Engineer: The target is the bacterial ethanolamine utilization protein EutN.

Target sequence: MIKATVLGPVWATKRLDGFPSGALLEVQRDETAERYVALDHLGSGPGDHVLVALGSAVAHHLPGSTPADALIIGVIDPPAPSATPNPQ

Starting minibinder: PHFDLAKLTVEDAERMSDDDLDAFINQMIGRAVARGVPYSPGASVKRSLNIVGTTAALGMMEAGVEDEKIDHVFVVFFTRVLAHLRRQQ

In silico complex, binder last:
């Protein structure tokens, strides 16, 4: 379980069969700057702080065709209306 | 039923009935509301899942559950809660 920041959507082609439900987002781990592709069912957006489940736990319990190595399990800061989400 | 976040296992998460899932969701929402998190009846699946997810994960951390165990338990639990909430939509 890590804290991360959502960077934005991963532009996976929806023309490929087996695209999972939910959104694929790139997240960056707060401490290490490591990046992960995370499955999001919560409607997270760029700049949101999230809790993320990692590792073999995610791979074991997600559908085997899911192109993600992480699962967003919660947004720590409730999503604000993103009318002007300007990362400074 | 009352769920002890310090003792929740992968097997418990796998074996929860629909009634157990309802009880757990209600317990987590009640805990969040008691801590001042806004919630209204008729909240979206996404809103409800976020409240349940963050409340349960933070609760396990506060109880001293190890990060790796939280990952294993929570992935199973989160997937089941999501599916359950969607069916009630």
């Amino acid at each position: 379980m890590i804290k991360a920041t959502v960077l934005g959507p991963v532009w996976a082609t929806k023309r490929l069969d087996g695209f999972p439900s939910g959104a694929l987002l790139e997240v960056q781990r707060d401490e290490t700057a490591e990046r992960y592709v995370a499955l999001d069912h919560l409607g997270s957006g760029p700049g949101d702080h999230v809790l993320v489940a990692l590792g073999s736990a995610v791979a074991h319990h997600l559908p085997g065709s899911t192109p993600a190595d992480a699962l967003i399990i919660g947004v720590i800061d409730p999503p604000a209306p993103s009318a002007t989400p300007n990362p400074q | 039923p009352h769920f002890d976040l310090a003792k929740l296992t992968v097997e418990d998460a796998e074996r929860m009935s629909d009634d157990d899932l309802d009880a757990f969701i209600n317990q987590m929402i009640g805990r969040a509301v008691a801590r001042g998190v806004p919630y209204s009846p008729g909240a979206s699946v996404k809103r409800s899942l976020n409240i349940v997810g963050t409340t349960a994960a933070l609760g396990m951390m506060e109880a001293g559950v190890e990060d790796e165990k939280i990952d294993h338990v929570f992935v199973v639990f989160f997937t089941r809660v999501l599916a359950h909430l969607r069916r009630q939509q």

All structures and outcomes here are computed predictions, not measurements.

What does Glu14Lys do in the binder's helix 1?

Analyst: It ranks about the same, so the start remains the reference, the design to beat. Neither side chain holds a steady contact with the target, though binder His72 gains one with target His61.

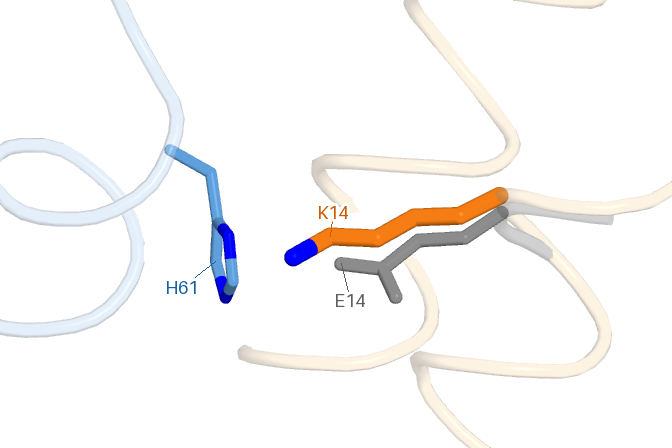
Glu14Lys with target His61, showing the old side chain in gray, the new in orange and the target in blue. The close-ups each come from a single predicted structure, whose polar contacts are dashed; the text follows the consensus of the predictions, so the two can differ.

Engineer: What about His72Tyr, in helix 4?

Analyst: It is predicted to be tolerated, with no gain, and is not kept. Both rings rest against target Ala57, which suggests that either can supply this contact.

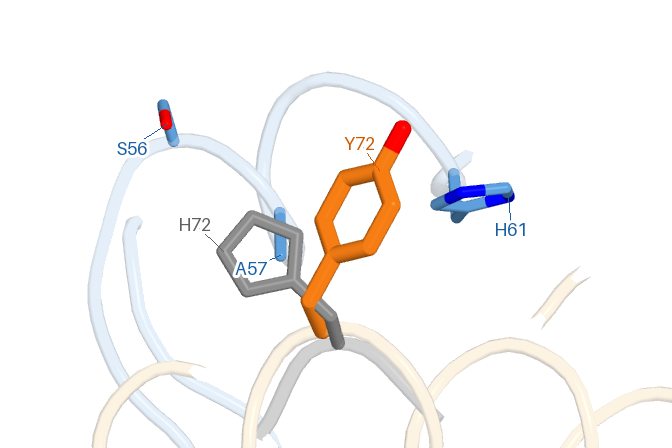
His72Tyr with target Ser56, Ala57 and His61.

Engineer: And Asn50Asp with Met61Ile, both in helix 3?

Analyst: The pair ranks worse. In the reference, binder Asn50 lies against target Leu42 and Val75 and hydrogen-bonds to the Val75 backbone, while binder Met61 touches target Met1. The variant cannot be placed reliably. Aspartate lacks asparagine's amide donor and might lose that bond, but either mutation could be responsible.

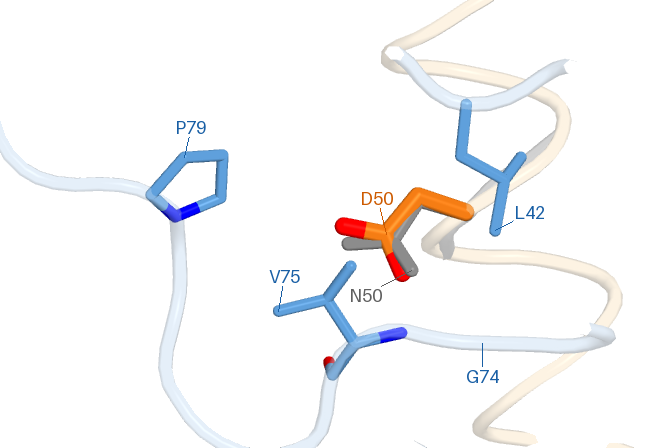
Asn50Asp, laid onto the earlier design's pose, with target Leu42, Gly74 and Val75.

Engineer: How does Asp71Ser fare in helix 4?

Analyst: It ranks level with the reference, which stays. Aspartate touches target Met1 and Ala53 and hydrogen-bonds to the Met1 backbone. Serine keeps Ala53 and bonds to the backbone of target Leu54 instead, while binder Ala57 picks up Met1. One backbone bond may substitute for the other.

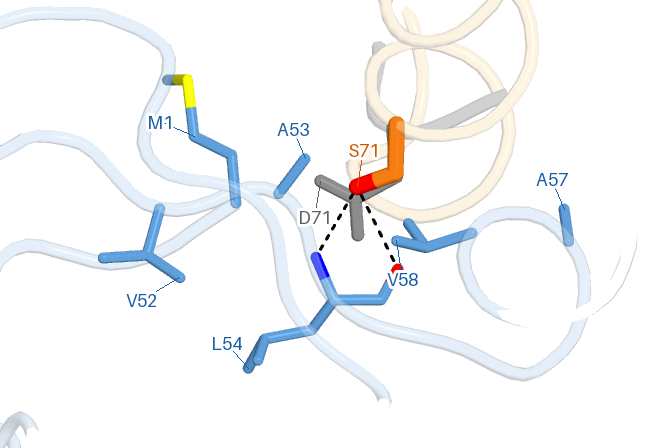
Asp71Ser with target Met1, Ala53 and Leu54.

Engineer: What comes of Leu58Ile, in helix 3?

Analyst: It is predicted to be neutral and is set aside. Leucine sits against target Leu51, whereas isoleucine, branching nearer the backbone, only grazes it. A looser fit seems acceptable here.

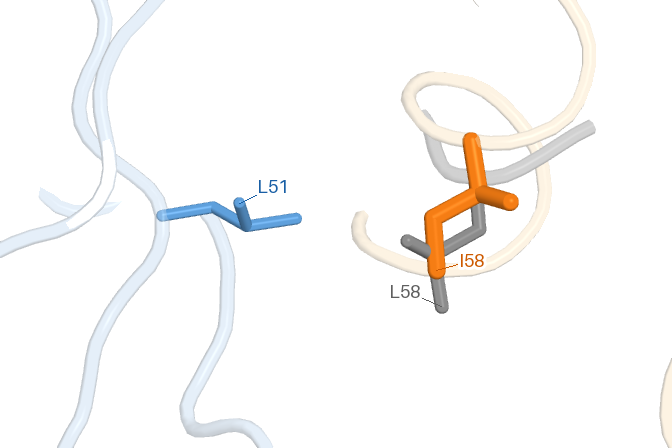
Leu58Ile with target Leu51.

Engineer: Suppose Lys46Arg in helix 3 comes with Phe77Met in helix 4.

Analyst: The ranking hardly moves, and neither is kept. Arginine lies against target Leu42 as lysine does, plausibly through its similar hydrocarbon stem. Position 77 has no lasting target contact in either form.

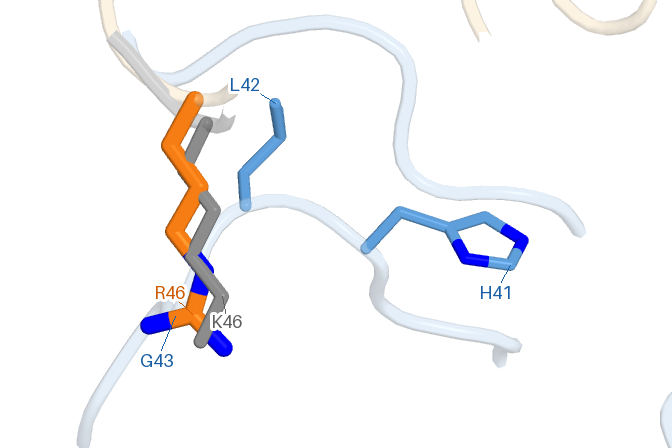
Lys46Arg with target His41, Leu42 and Gly43.

Engineer: What if Glu14Lys returns, alongside Ser48Lys in helix 3?

Analyst: This step ranks better, and both mutations enter the reference. Neither position steadily touches the target before or after, but binder Asn50 gains target Gly74, and binder His72 gains target His60 and His61. Since Glu14Lys alone is neutral, Ser48Lys appears to matter, by itself or in combination. The contacts do not show how.

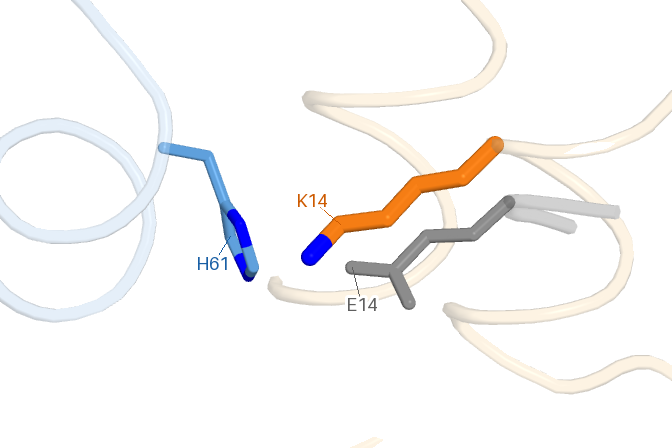
Glu14Lys with target His61.

Engineer: How about Gly53Ile and Thr54Pro, neighbors in helix 3?

Analyst: They are predicted to be severely damaging. In the reference, binder Gly53 just brushes target Ile73, and Thr54 rests on target Gly74. The variant has no dependable binding arrangement. Isoleucine could crowd the close approach and proline could disrupt the helix, but their effects cannot be separated.

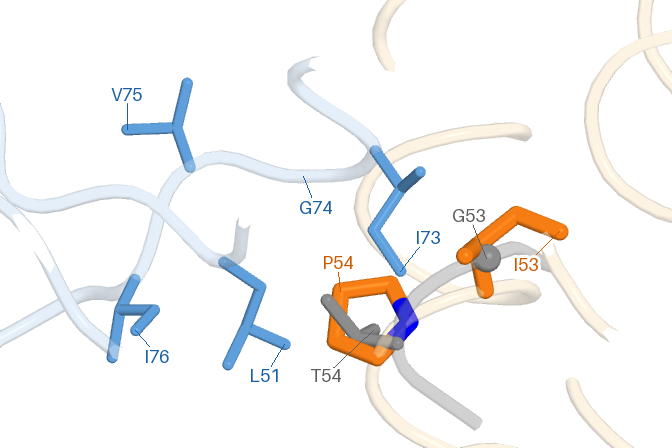
Thr54Pro and Gly53Ile with target Leu51, Ile73, Gly74 and Val75.

Engineer: And Thr54Trp with Leu82Ser, the latter in helix 4?

Analyst: That ranks far worse. Binder Thr54 meets target Gly74 and binder Leu82 meets target His41 beforehand; afterward, the binder's placement is uncertain. Tryptophan may be too bulky, serine may give up useful nonpolar surface, or both.

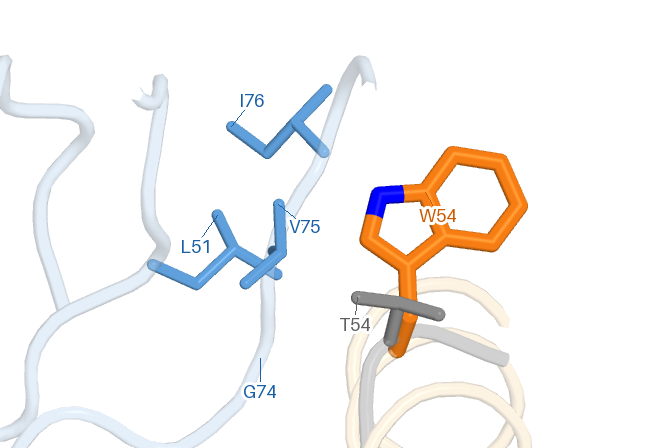
Thr54Trp with target Leu51, Gly74, Val75 and Ile76.

Engineer: What happens with Lys46Ala plus Phe78Leu, the latter in helix 4?

Analyst: Together they are expected to hurt, so the reference stands. Alanine still reaches target Leu42. Binder Phe78 spans target His41, Leu42, Leu71 and Ile73, but leucine retains only Ile73. Elsewhere, target Met1 trades binder Phe74 for binder Ala57, and binder Asp71 gains a bond to the target Leu54 backbone. Losing the ring's broad coverage is a plausible cause, though it is not isolated.

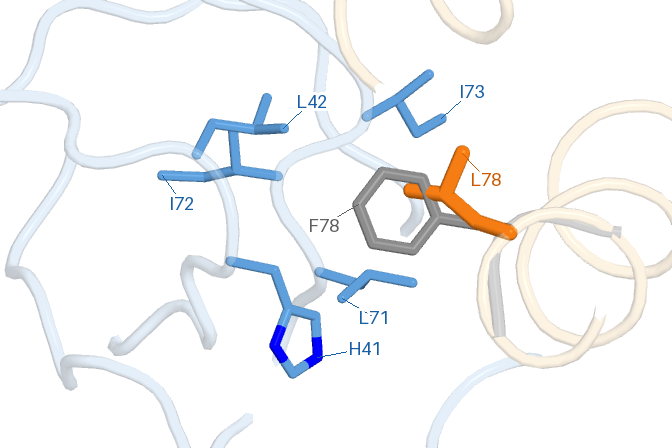
Phe78Leu with target His41, Leu42, Leu71 and Ile73.

Engineer: What about Phe77Leu together with Phe78His?

Analyst: This pair ranks far better and becomes the reference. Position 77 still has no steady target contact. Histidine keeps target Leu42, Leu71 and Ile73 but not His41, and binder Asp67 gains a backbone-to-backbone hydrogen bond with target Met1. A smaller, more polar ring may suit this patch, but the credit belongs to the pair, and the contacts hardly explain so large a gain.

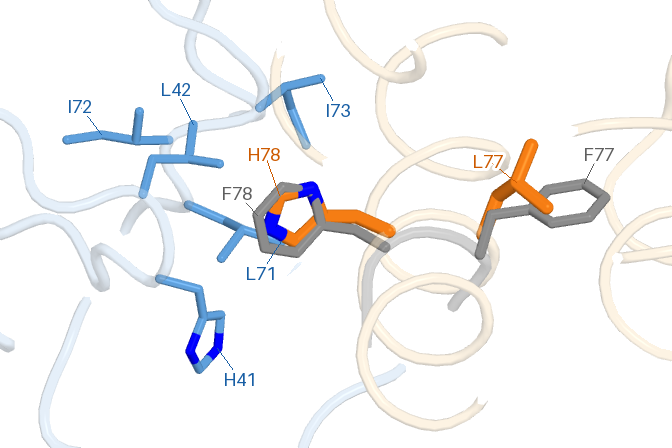
Phe78His and Phe77Leu with target His41, Leu42, Leu71 and Ile73.

Engineer: How do Ile70Val and Leu82Ser fare, both in helix 4?

Analyst: They are expected to hurt badly. The smaller side chains keep their respective target partners, Met1 and His41. Binder His78 loses target Leu42, while binder Met61 gains target Met1. These modest shifts leave the drop largely unexplained. Leu82Ser is a suspect, given its earlier pairing, but neither step isolates it.

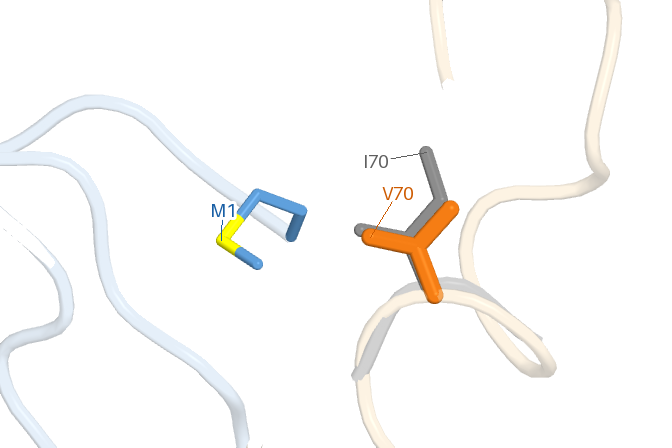
Ile70Val with target Met1.

Engineer: What does Lys46Arg do by itself?

Analyst: It is predicted to be tolerated without benefit, so lysine stays. Both long, positively charged side chains lean on target Leu42 and look interchangeable.

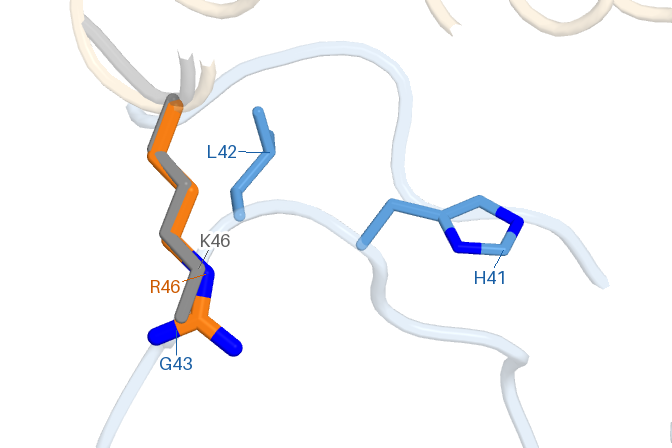
Lys46Arg with target His41, Leu42 and Gly43.

Engineer: And Val75Phe in helix 4, with the reversal His78Phe?

Analyst: The combination ranks worse. Binder Val75 nestles among target Ala57, Val58, His61, Leu62 and Leu71. Phenylalanine there keeps Leu71 but otherwise shifts to target Ala53, Leu54, Gly55 and Ala70. Position 78 swaps target Leu42 for His41, and binder His72 loses target His60 and His61, including a hydrogen bond to the latter. Bulk at 75 may displace the helix, although the reversal could also contribute.

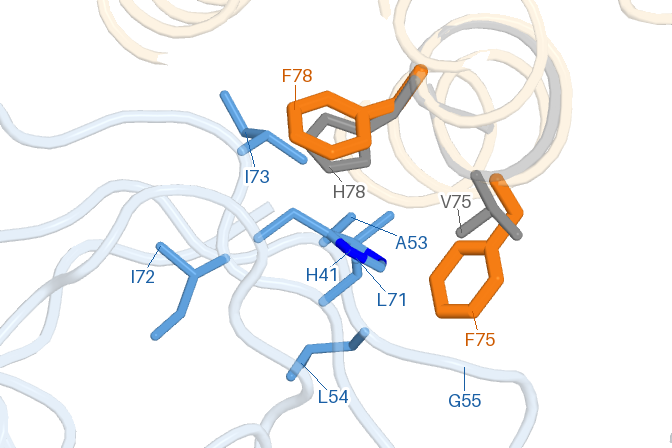
Val75Phe and His78Phe with target His41, Ala53, Leu54, Leu71 and Ile73.

Engineer: What follows from Lys46Gly with Asp71Ala?

Analyst: This step is predicted to be highly damaging. Glycine scarcely reaches target Leu42. Alanine still touches target Met1 but loses the hydrogen bond and target Ala53. Binder Leu58 and His72 also let go of target Leu51 and His60, respectively, and Asp67 loses its bond to Met1. Unlike the tolerated serine, alanine has no side-chain group for hydrogen bonding, while glycine may loosen helix 3. Either could matter.

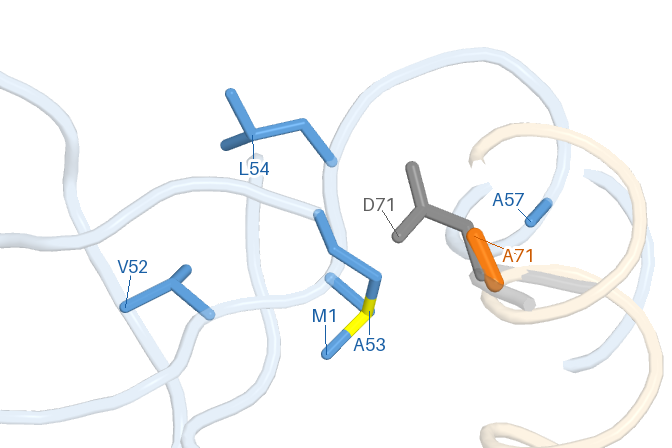
Asp71Ala with target Met1, Ala53 and Leu54.

Engineer: How does Phe74Ala fare in helix 4?

Analyst: It is predicted to be advantageous and joins the reference. Phenylalanine touches target Met1 and Ile73, alanine only Ile73. Binder His78 leaves target Leu42 to rest against and hydrogen-bond with target His41, while binder Asn50 picks up Leu42. Binder Thr54 loses target Gly74, and Asp67 loses its Met1 bond. Removing bulk may let the neighbors settle more favorably.

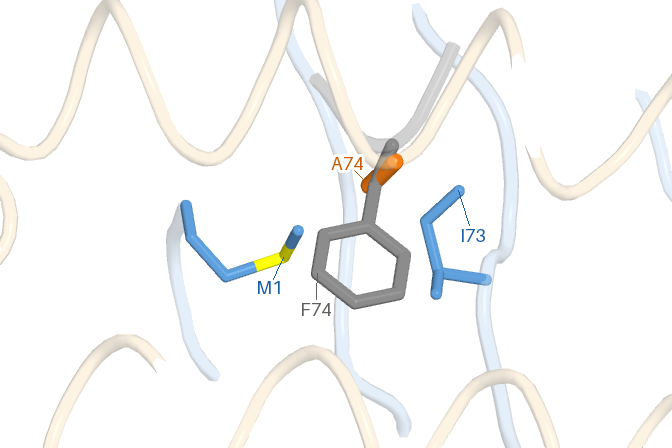
Phe74Ala with target Met1 and Ile73.

Engineer: What about His72Asp?

Analyst: It ranks about the same and is not kept. Histidine contacts target Ala57, His60 and His61. Aspartate retains only His61, hydrogen bond included, so the wider contact appears dispensable.

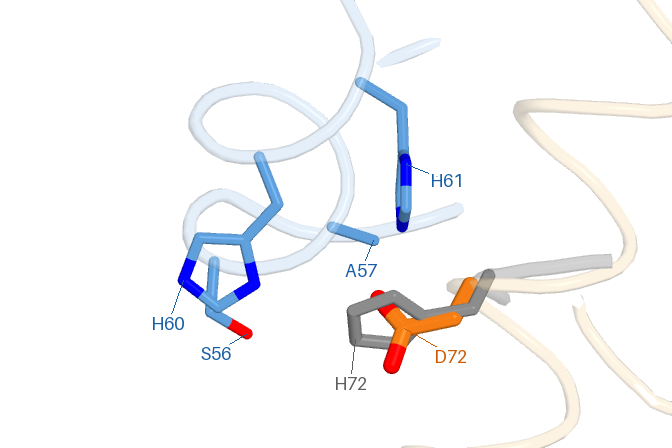
His72Asp with target Ala57, His60 and His61.

Engineer: And Val10Asn in helix 1 with Asp67Thr in helix 4?

Analyst: They are expected neither to help nor to hurt, leaving the reference unchanged. Glancing contacts become fuller ones, between position 10 and target His61 and between 67 and target Met1. Added contact alone evidently need not improve a design.

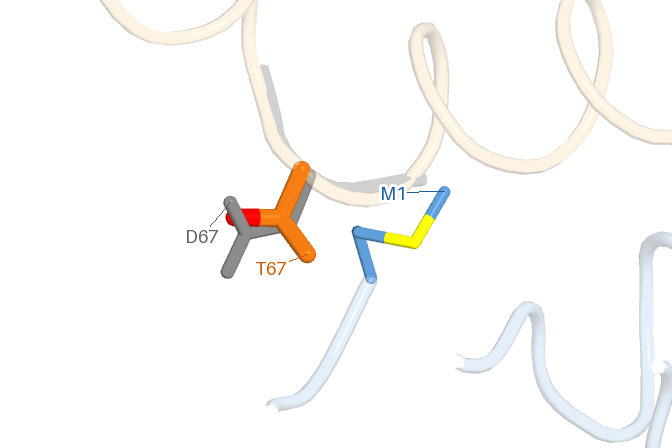
Asp67Thr with target Met1.

Engineer: Which design ranks best overall?

Analyst: The one carrying Glu14Lys, Ser48Lys, Phe74Ala, Phe77Leu and Phe78His. It ranks far better than the start, and its interface is predicted with confidence.

Final sequence: PHFDLAKLTVEDAKRMSDDDLDAFINQMIGRAVARGVPYSPGASVKRKLNIVGTTAALGMMEAGVEDEKIDHVAVVLHTRVLAHLRRQQ

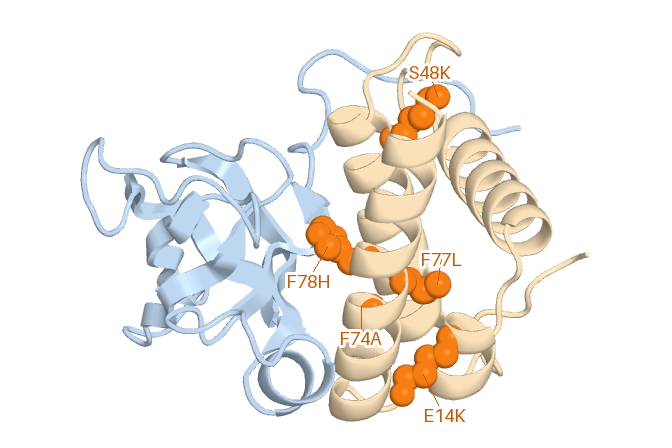
The final complex, with the target pale blue, the binder pale orange and side chains that differ from the start as orange spheres.

Engineer: What does this target want from a binder?

Analyst: The predictions favor helices 3 and 4 covering a largely nonpolar surface, with hydrogen bonds to its backbone and histidines. On helix 3, that means lysine or arginine at 46 and Leu49 against target Leu42, Asn50 bonding to the target Val75 backbone, and an aliphatic residue at 58 near target Leu51. Lys48 is favored alongside Lys14, without steady contact.

On helix 4, they favor Ile70 against target Met1, a hydrogen-bonding aspartate or serine at 71, a small alanine at 74 and a compact valine at 75. His78, introduced with Leu77, joins Leu82 at target His41. Val76 and the more permissive position 72 meet target His61.

The predictions disfavor variants with bulk or proline around 53 and 54, phenylalanine at 75, leucine at 78, serine at 82, aspartate at 50, or glycine at 46 with alanine at 71. Each of those warnings comes from paired mutations, so individual blame remains uncertain.